User: The target is AseR, a bacterial HTH-type transcriptional repressor: MAHITFTETVTIHQALSDPLRILIMRLLMERELCVCELVRALEEPQYKVSRHLAVLKNAGLVRDWREGTWMHYELAPTLPETWMAALRALMAVWDTQTEIQATLWRLHQRADRKPGEAVGCCKE
The starting design is a 76-residue minibinder: QNKLFGLDAEYELGKALLKKLDKGYDFTGLPKEFVESRIRVYEFGVKNAKSDKERAAAQAWLDAFLLIRERQEKLQ

Here is the predicted structure of the unmutated complex.
């Protein structure tokens, strides 16, 4: 979305009006993530995370791509700088919330894995 | 191959960052709001750790970002 209409602005606000979608957006502001990293940090089932990612993608806030068997997500590179500035301002507000801090804390910890556990965690 | 798991990996990565800082690697170019956000996250981790291992991992990362912030402040 190089140029965002007023209707598209409303759609973006609607997409951000959900606790899980706010958490997803905040995680993706850190870096691109695969779906299993999102599932682990959010502690939500993959089908639910994927449904909310679709809403964010349809609003033009995120994009996806596939690398082998893994789906990756990132903030949409077509977002105008005005929206990036707004998201950074929202980040400062969001980061005062304990749930945001806890979710970021889980993202920055590596997943606990037993020796020999398969590298297919994103397939769940 | 070296396989790191969970909290042991987080502790080692935090210590590795501190070691890079001690060797003179410069992270002062990071956005100040990013550094502050990381400090908040790792302060949360230290306060809410459920084990000594979890607390040590959080503390290692916190120490690294506190040092980065200190160096950013000295450049002003």
How does it sit on the target?

Model: It has no reliably placed binding position. All structures and outcomes here are computed predictions, untested by experiment.

User: What does R38E do in the binder's second helix?

Model: R38 has no dependable partner to begin with. The design is predicted to bind more weakly and remains unplaced, so contacts cannot explain the charge reversal's effect.

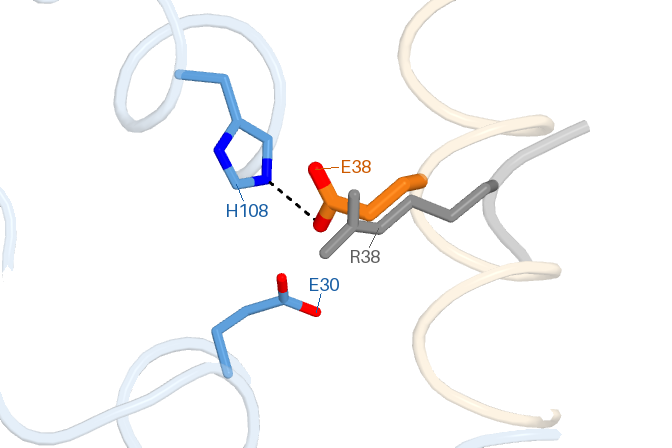
R38E with target E30 and H108; old side chains are gray, new ones orange and target residues blue. Each close-up shows one of several predicted models, with close polar atoms joined by dashes; the discussion ignores those that don't recur across predictions.

User: What about G6Q in a loop, with R40D, Y42H and G45I in helix 2?

Model: None of the original residues has an established contact. Together the substitutions weaken predicted binding, and the placement stays uncertain.

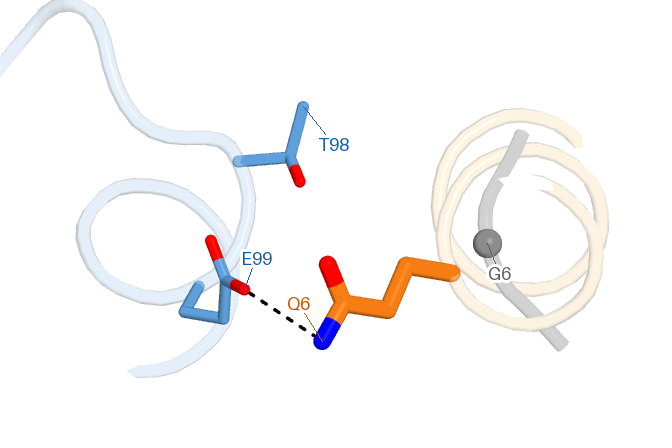
G6Q with target T98 and E99, the binders superimposed.

User: And S37A, R38M, R40K and V41L, all in helix 2?

Model: These positions also lack known partners. Weaker binding is predicted, again without a dependable structure to say why.

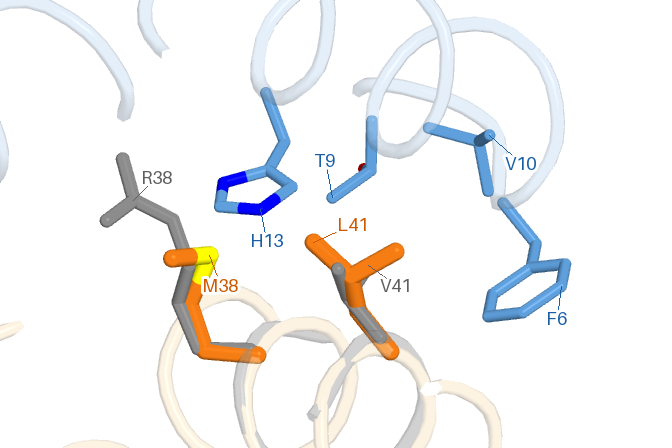
V41L and R38M with target F6, T9, V10 and H13, the binders superimposed.

User: How does G6W fare alone?

Model: The loop glycine has no assignable contact. With tryptophan, the design is predicted to bind about as tightly as before and is still unplaced. The parent sequence, meaning the best so far, stays unchanged.

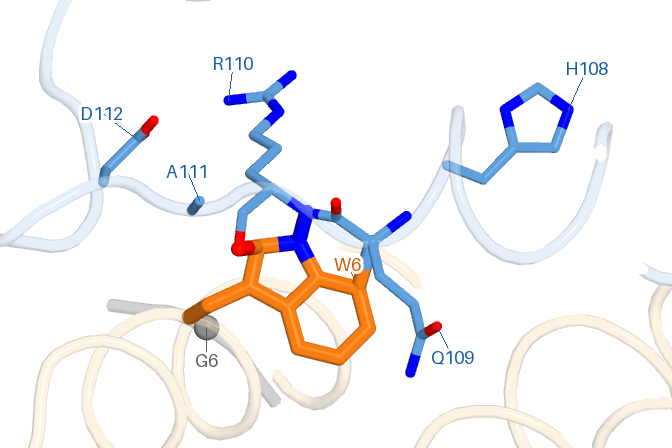
G6W with target H108 through D112.

User: Take L7Y and A9T in helix 1, with F44E in helix 2.

Model: None starts with a reliable partner. This design is predicted to bind more weakly, and its uncertain position leaves the cause open.

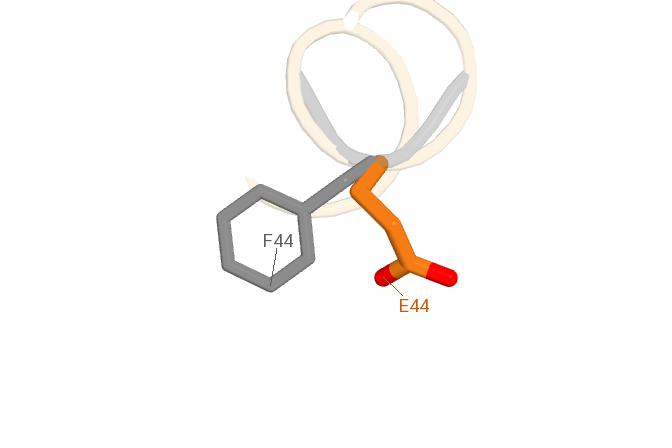
F44E with the binders superimposed and no target residue near enough to draw.

User: What happens with E10L in helix 1?

Model: E10 has no defined contact. The design is predicted to bind far more tightly and becomes the parent sequence. It now takes a definite position, with L10 against the target's W105 and H108. Leucine probably suits these rings because it can be buried without the cost of stripping water from a charge.

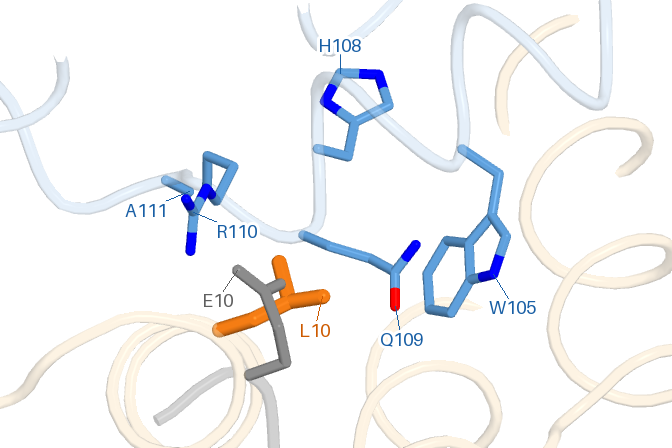
E10L with target W105 and H108 through A111.

User: What about R38Y?

Model: In the parent sequence, R38 forms a salt bridge with the target's E30, while lying near the like-charged R26. Predicted binding is much weaker with tyrosine. Y38 hydrogen-bonds to E30 and rests on H108, and binder E33 and Y42 gain contacts too. These apparently cannot replace a positive partner for E30.

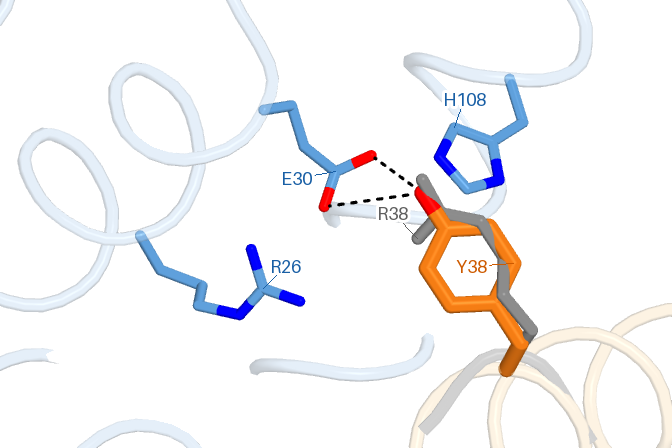
R38Y with target R26, E30 and H108.

User: Suppose F5I, F34K, R38E and E43Q come together.

Model: Loop residue F5 lies against the target's D112, and R38 pairs with E30. F34 and E43, in helix 2, have no consistent partners. The combination is predicted to bind more tightly, and all four substitutions carry forward.

K34 takes over the E30 salt bridge, though near the target's R26. I5 keeps the D112 contact, Q43 stays free, and binder A9 and L10 gain contacts with D112 and A111. The relocated positive charge may make E38 tolerable beside the like-charged E30, but no substitution can be credited alone.

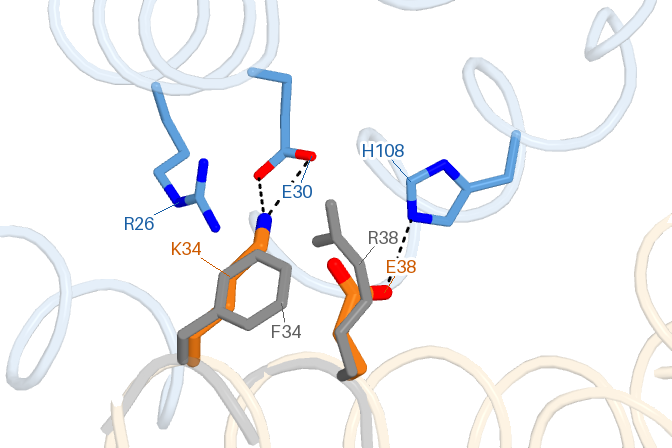
R38E and F34K with target R26, E30 and H108.

User: What does A58S do in helix 3?

Model: A58 sits against the target's W105. The design is predicted to bind much more weakly. Serine only grazes that ring, and binder L7 loses its packing on Q109, although E54 gains packing on W105. A hydroxyl probably suits this nonpolar contact less than alanine's methyl does.

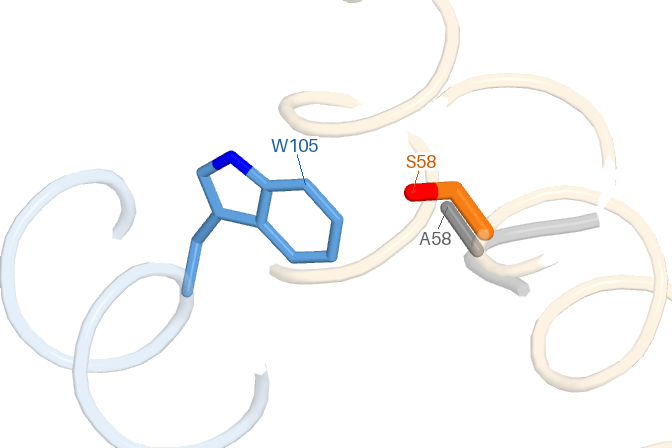
A58S with target W105.

User: How about L4T, L7F and F44Y?

Model: Loop residue L4 brushes the target's D112, L7 rests on Q109, and F44 nestles among T98, Q101, A102 and W105. Together they give weaker predicted binding.

Both new aromatics keep their partners and T4 brushes R110, but the binder shifts. Its E54 gains a hydrogen bond to W105, while the K3 salt bridge to target E117 disappears, as does packing of A9 on D112 and L10 on H108. The larger side chains may push these contacts apart.

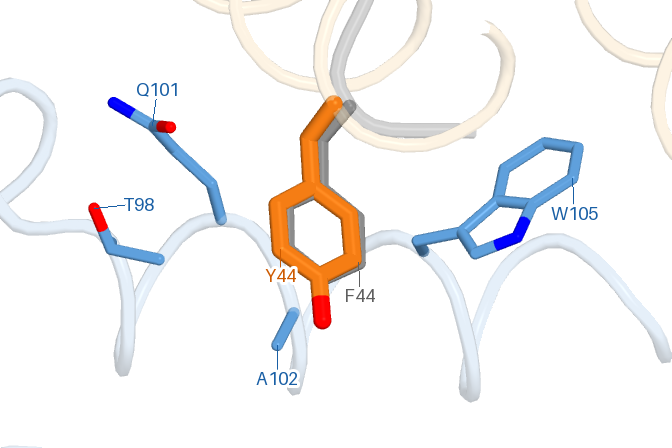
F44Y with target T98, Q101, A102 and W105.

User: And L13R, P31A and E54A?

Model: L13 in helix 1 skims the target's A111, E54 in helix 3 skims W105 and Q109, and loop residue P31 has no regular partner. This design is predicted to bind more tightly and becomes the parent sequence.

R13 lightly reaches A111 and D112, A54 keeps its faint contacts, and A31 stays free. Binder A9 and L10 lose packing on D112 and A111, respectively. Positive charge near D112 might help, but the contacts do not clearly explain the gain.

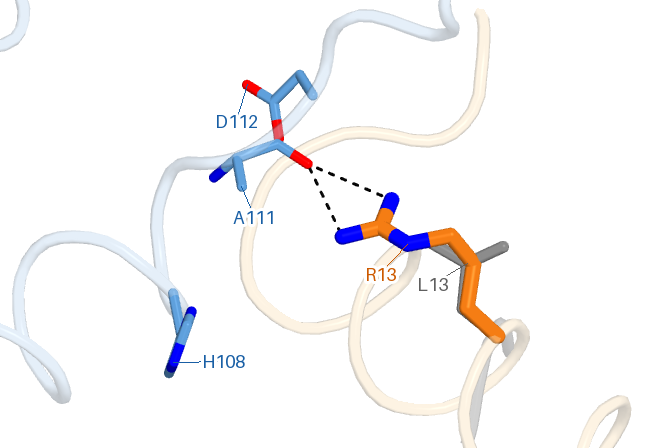
L13R with target H108, A111 and D112.

User: What comes of L7K, Y42H and A54G?

Model: L7 leans on the target's Q109, Y42 spans W105 and H108, and A54 grazes W105 and Q109. Much weaker binding is predicted. K7 only brushes Q109, H42 keeps just W105, and G54 no longer reaches Q109. The thinner packing across this patch plausibly accounts for the drop.

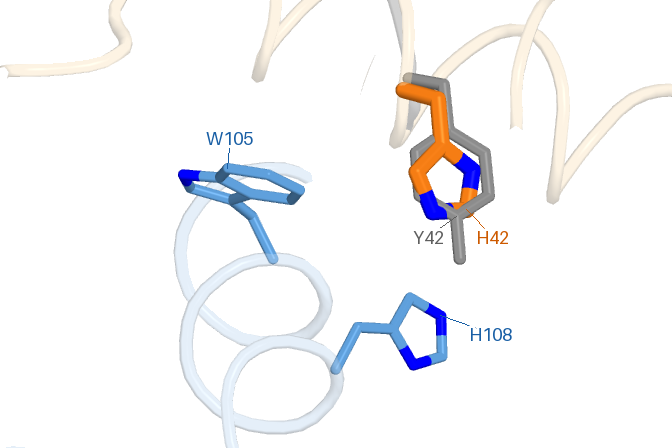
Y42H with target W105 and H108.

User: Consider I5M, L7I, K34P and F44V.

Model: I5 brushes the target's D112, L7 contacts Q109, K34 pairs with E30, and F44 covers T98, Q101, A102 and W105. The design is predicted to bind far more weakly and loses its definite position. Proline removes the salt bridge and may disrupt helix 2, while valine offers less surface than phenylalanine. Either could contribute.

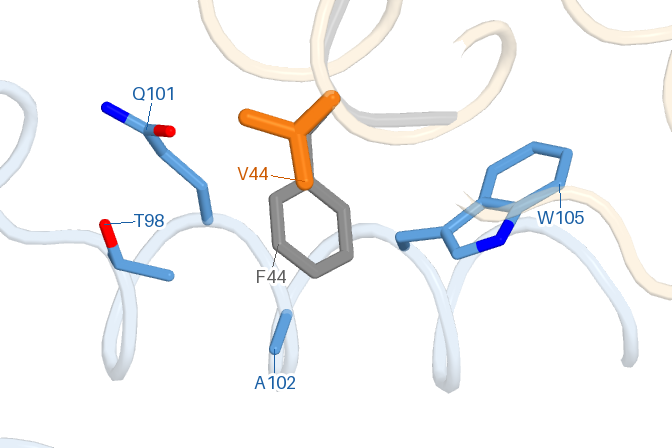
F44V superimposed on the parent sequence's complex, with target T98, Q101, A102 and W105.

User: What about G6N, R13D and F44H?

Model: G6 hydrogen-bonds through its backbone to the target's D112, R13 lightly touches A111 and D112, and F44 has the same four partners. Predicted binding becomes much weaker. N6 bonds backbone to backbone with Q109 instead, D13 has no steady partner, and H44 loses T98. A rearranged loop, repulsion from D112 and a more polar ring are all possible causes.

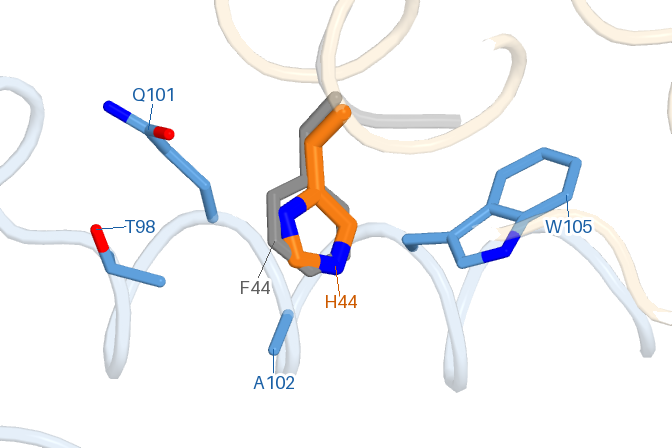
F44H with target T98, Q101, A102 and W105.

User: How do K3R, I5K, S37Q and R40Y fare?

Model: Loop residues K3 and I5 graze the target's E117 and D112, respectively. S37 hydrogen-bonds to R26 and D95 and packs against D95, while R40 lies along T96 and Q101. The design is predicted to bind far more weakly, with no trustworthy placement. Glutamine may be too long for serine's niche, though its effect is not isolated.

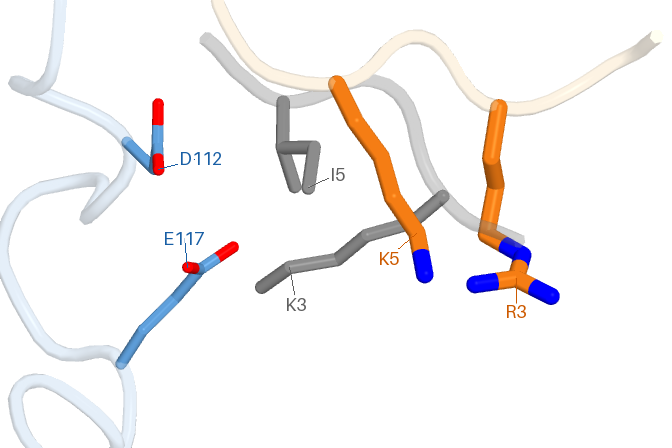
K3R and I5K superimposed on the parent sequence's complex, with target D112 and E117.

User: And I5N, S37K, F44R and A58L?

Model: I5 skims the target's D112, S37 bonds to R26 and D95, F44 covers its four-residue patch, and A58 meets W105. Far weaker binding is predicted, and the position becomes uncertain. Lysine could repel R26, arginine puts charge into a packed site, and leucine may crowd W105.

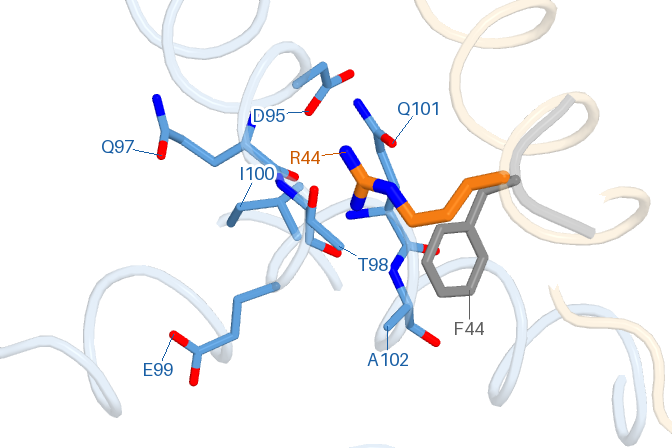
F44R superimposed on the parent sequence's complex, with target D95 and Q97 through A102.

User: Which design is best overall, and what does this target want?

Model: The best carries F5I, E10L, L13R, P31A, F34K, R38E, E43Q and E54A: QNKLIGLDALYERGKALLKKLDKGYDFTGLAKEKVESEIRVYQFGVKNAKSDKARAAAQAWLDAFLLIRERQEKLQ

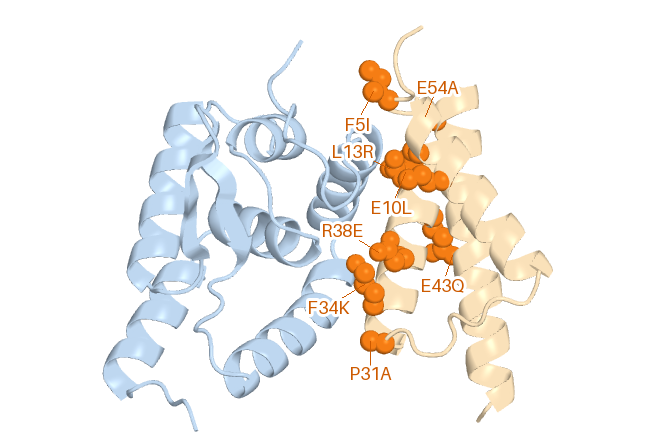
The final complex, with the target pale blue, the binder pale orange and side chains that differ from the start as orange spheres.

It is predicted to bind far more tightly than the start, through a confidently modelled interface.

The predictions favor nonpolar and aromatic packing around the target's W105. Binder L10 and Y42 cover W105 and H108, V41 meets L104 and W105, F44 spans T98 to W105, and the small A58 sits against the tryptophan ring. Nearby, L7 packs on Q109 and R40 on T96 and Q101.

They also favor a positive partner for target E30, supplied by K34, a small hydrogen-bonding residue at binder position 37 for R26 and D95, and a backbone bond from G6 to D112.

The predictions disfavor glutamate at binder position 10, serine at 58 and leaving E30 without a salt bridge. Every design replacing L7, S37, R40, Y42 or F44 also has weaker predicted binding, though always with other substitutions, so those preferences are less certain.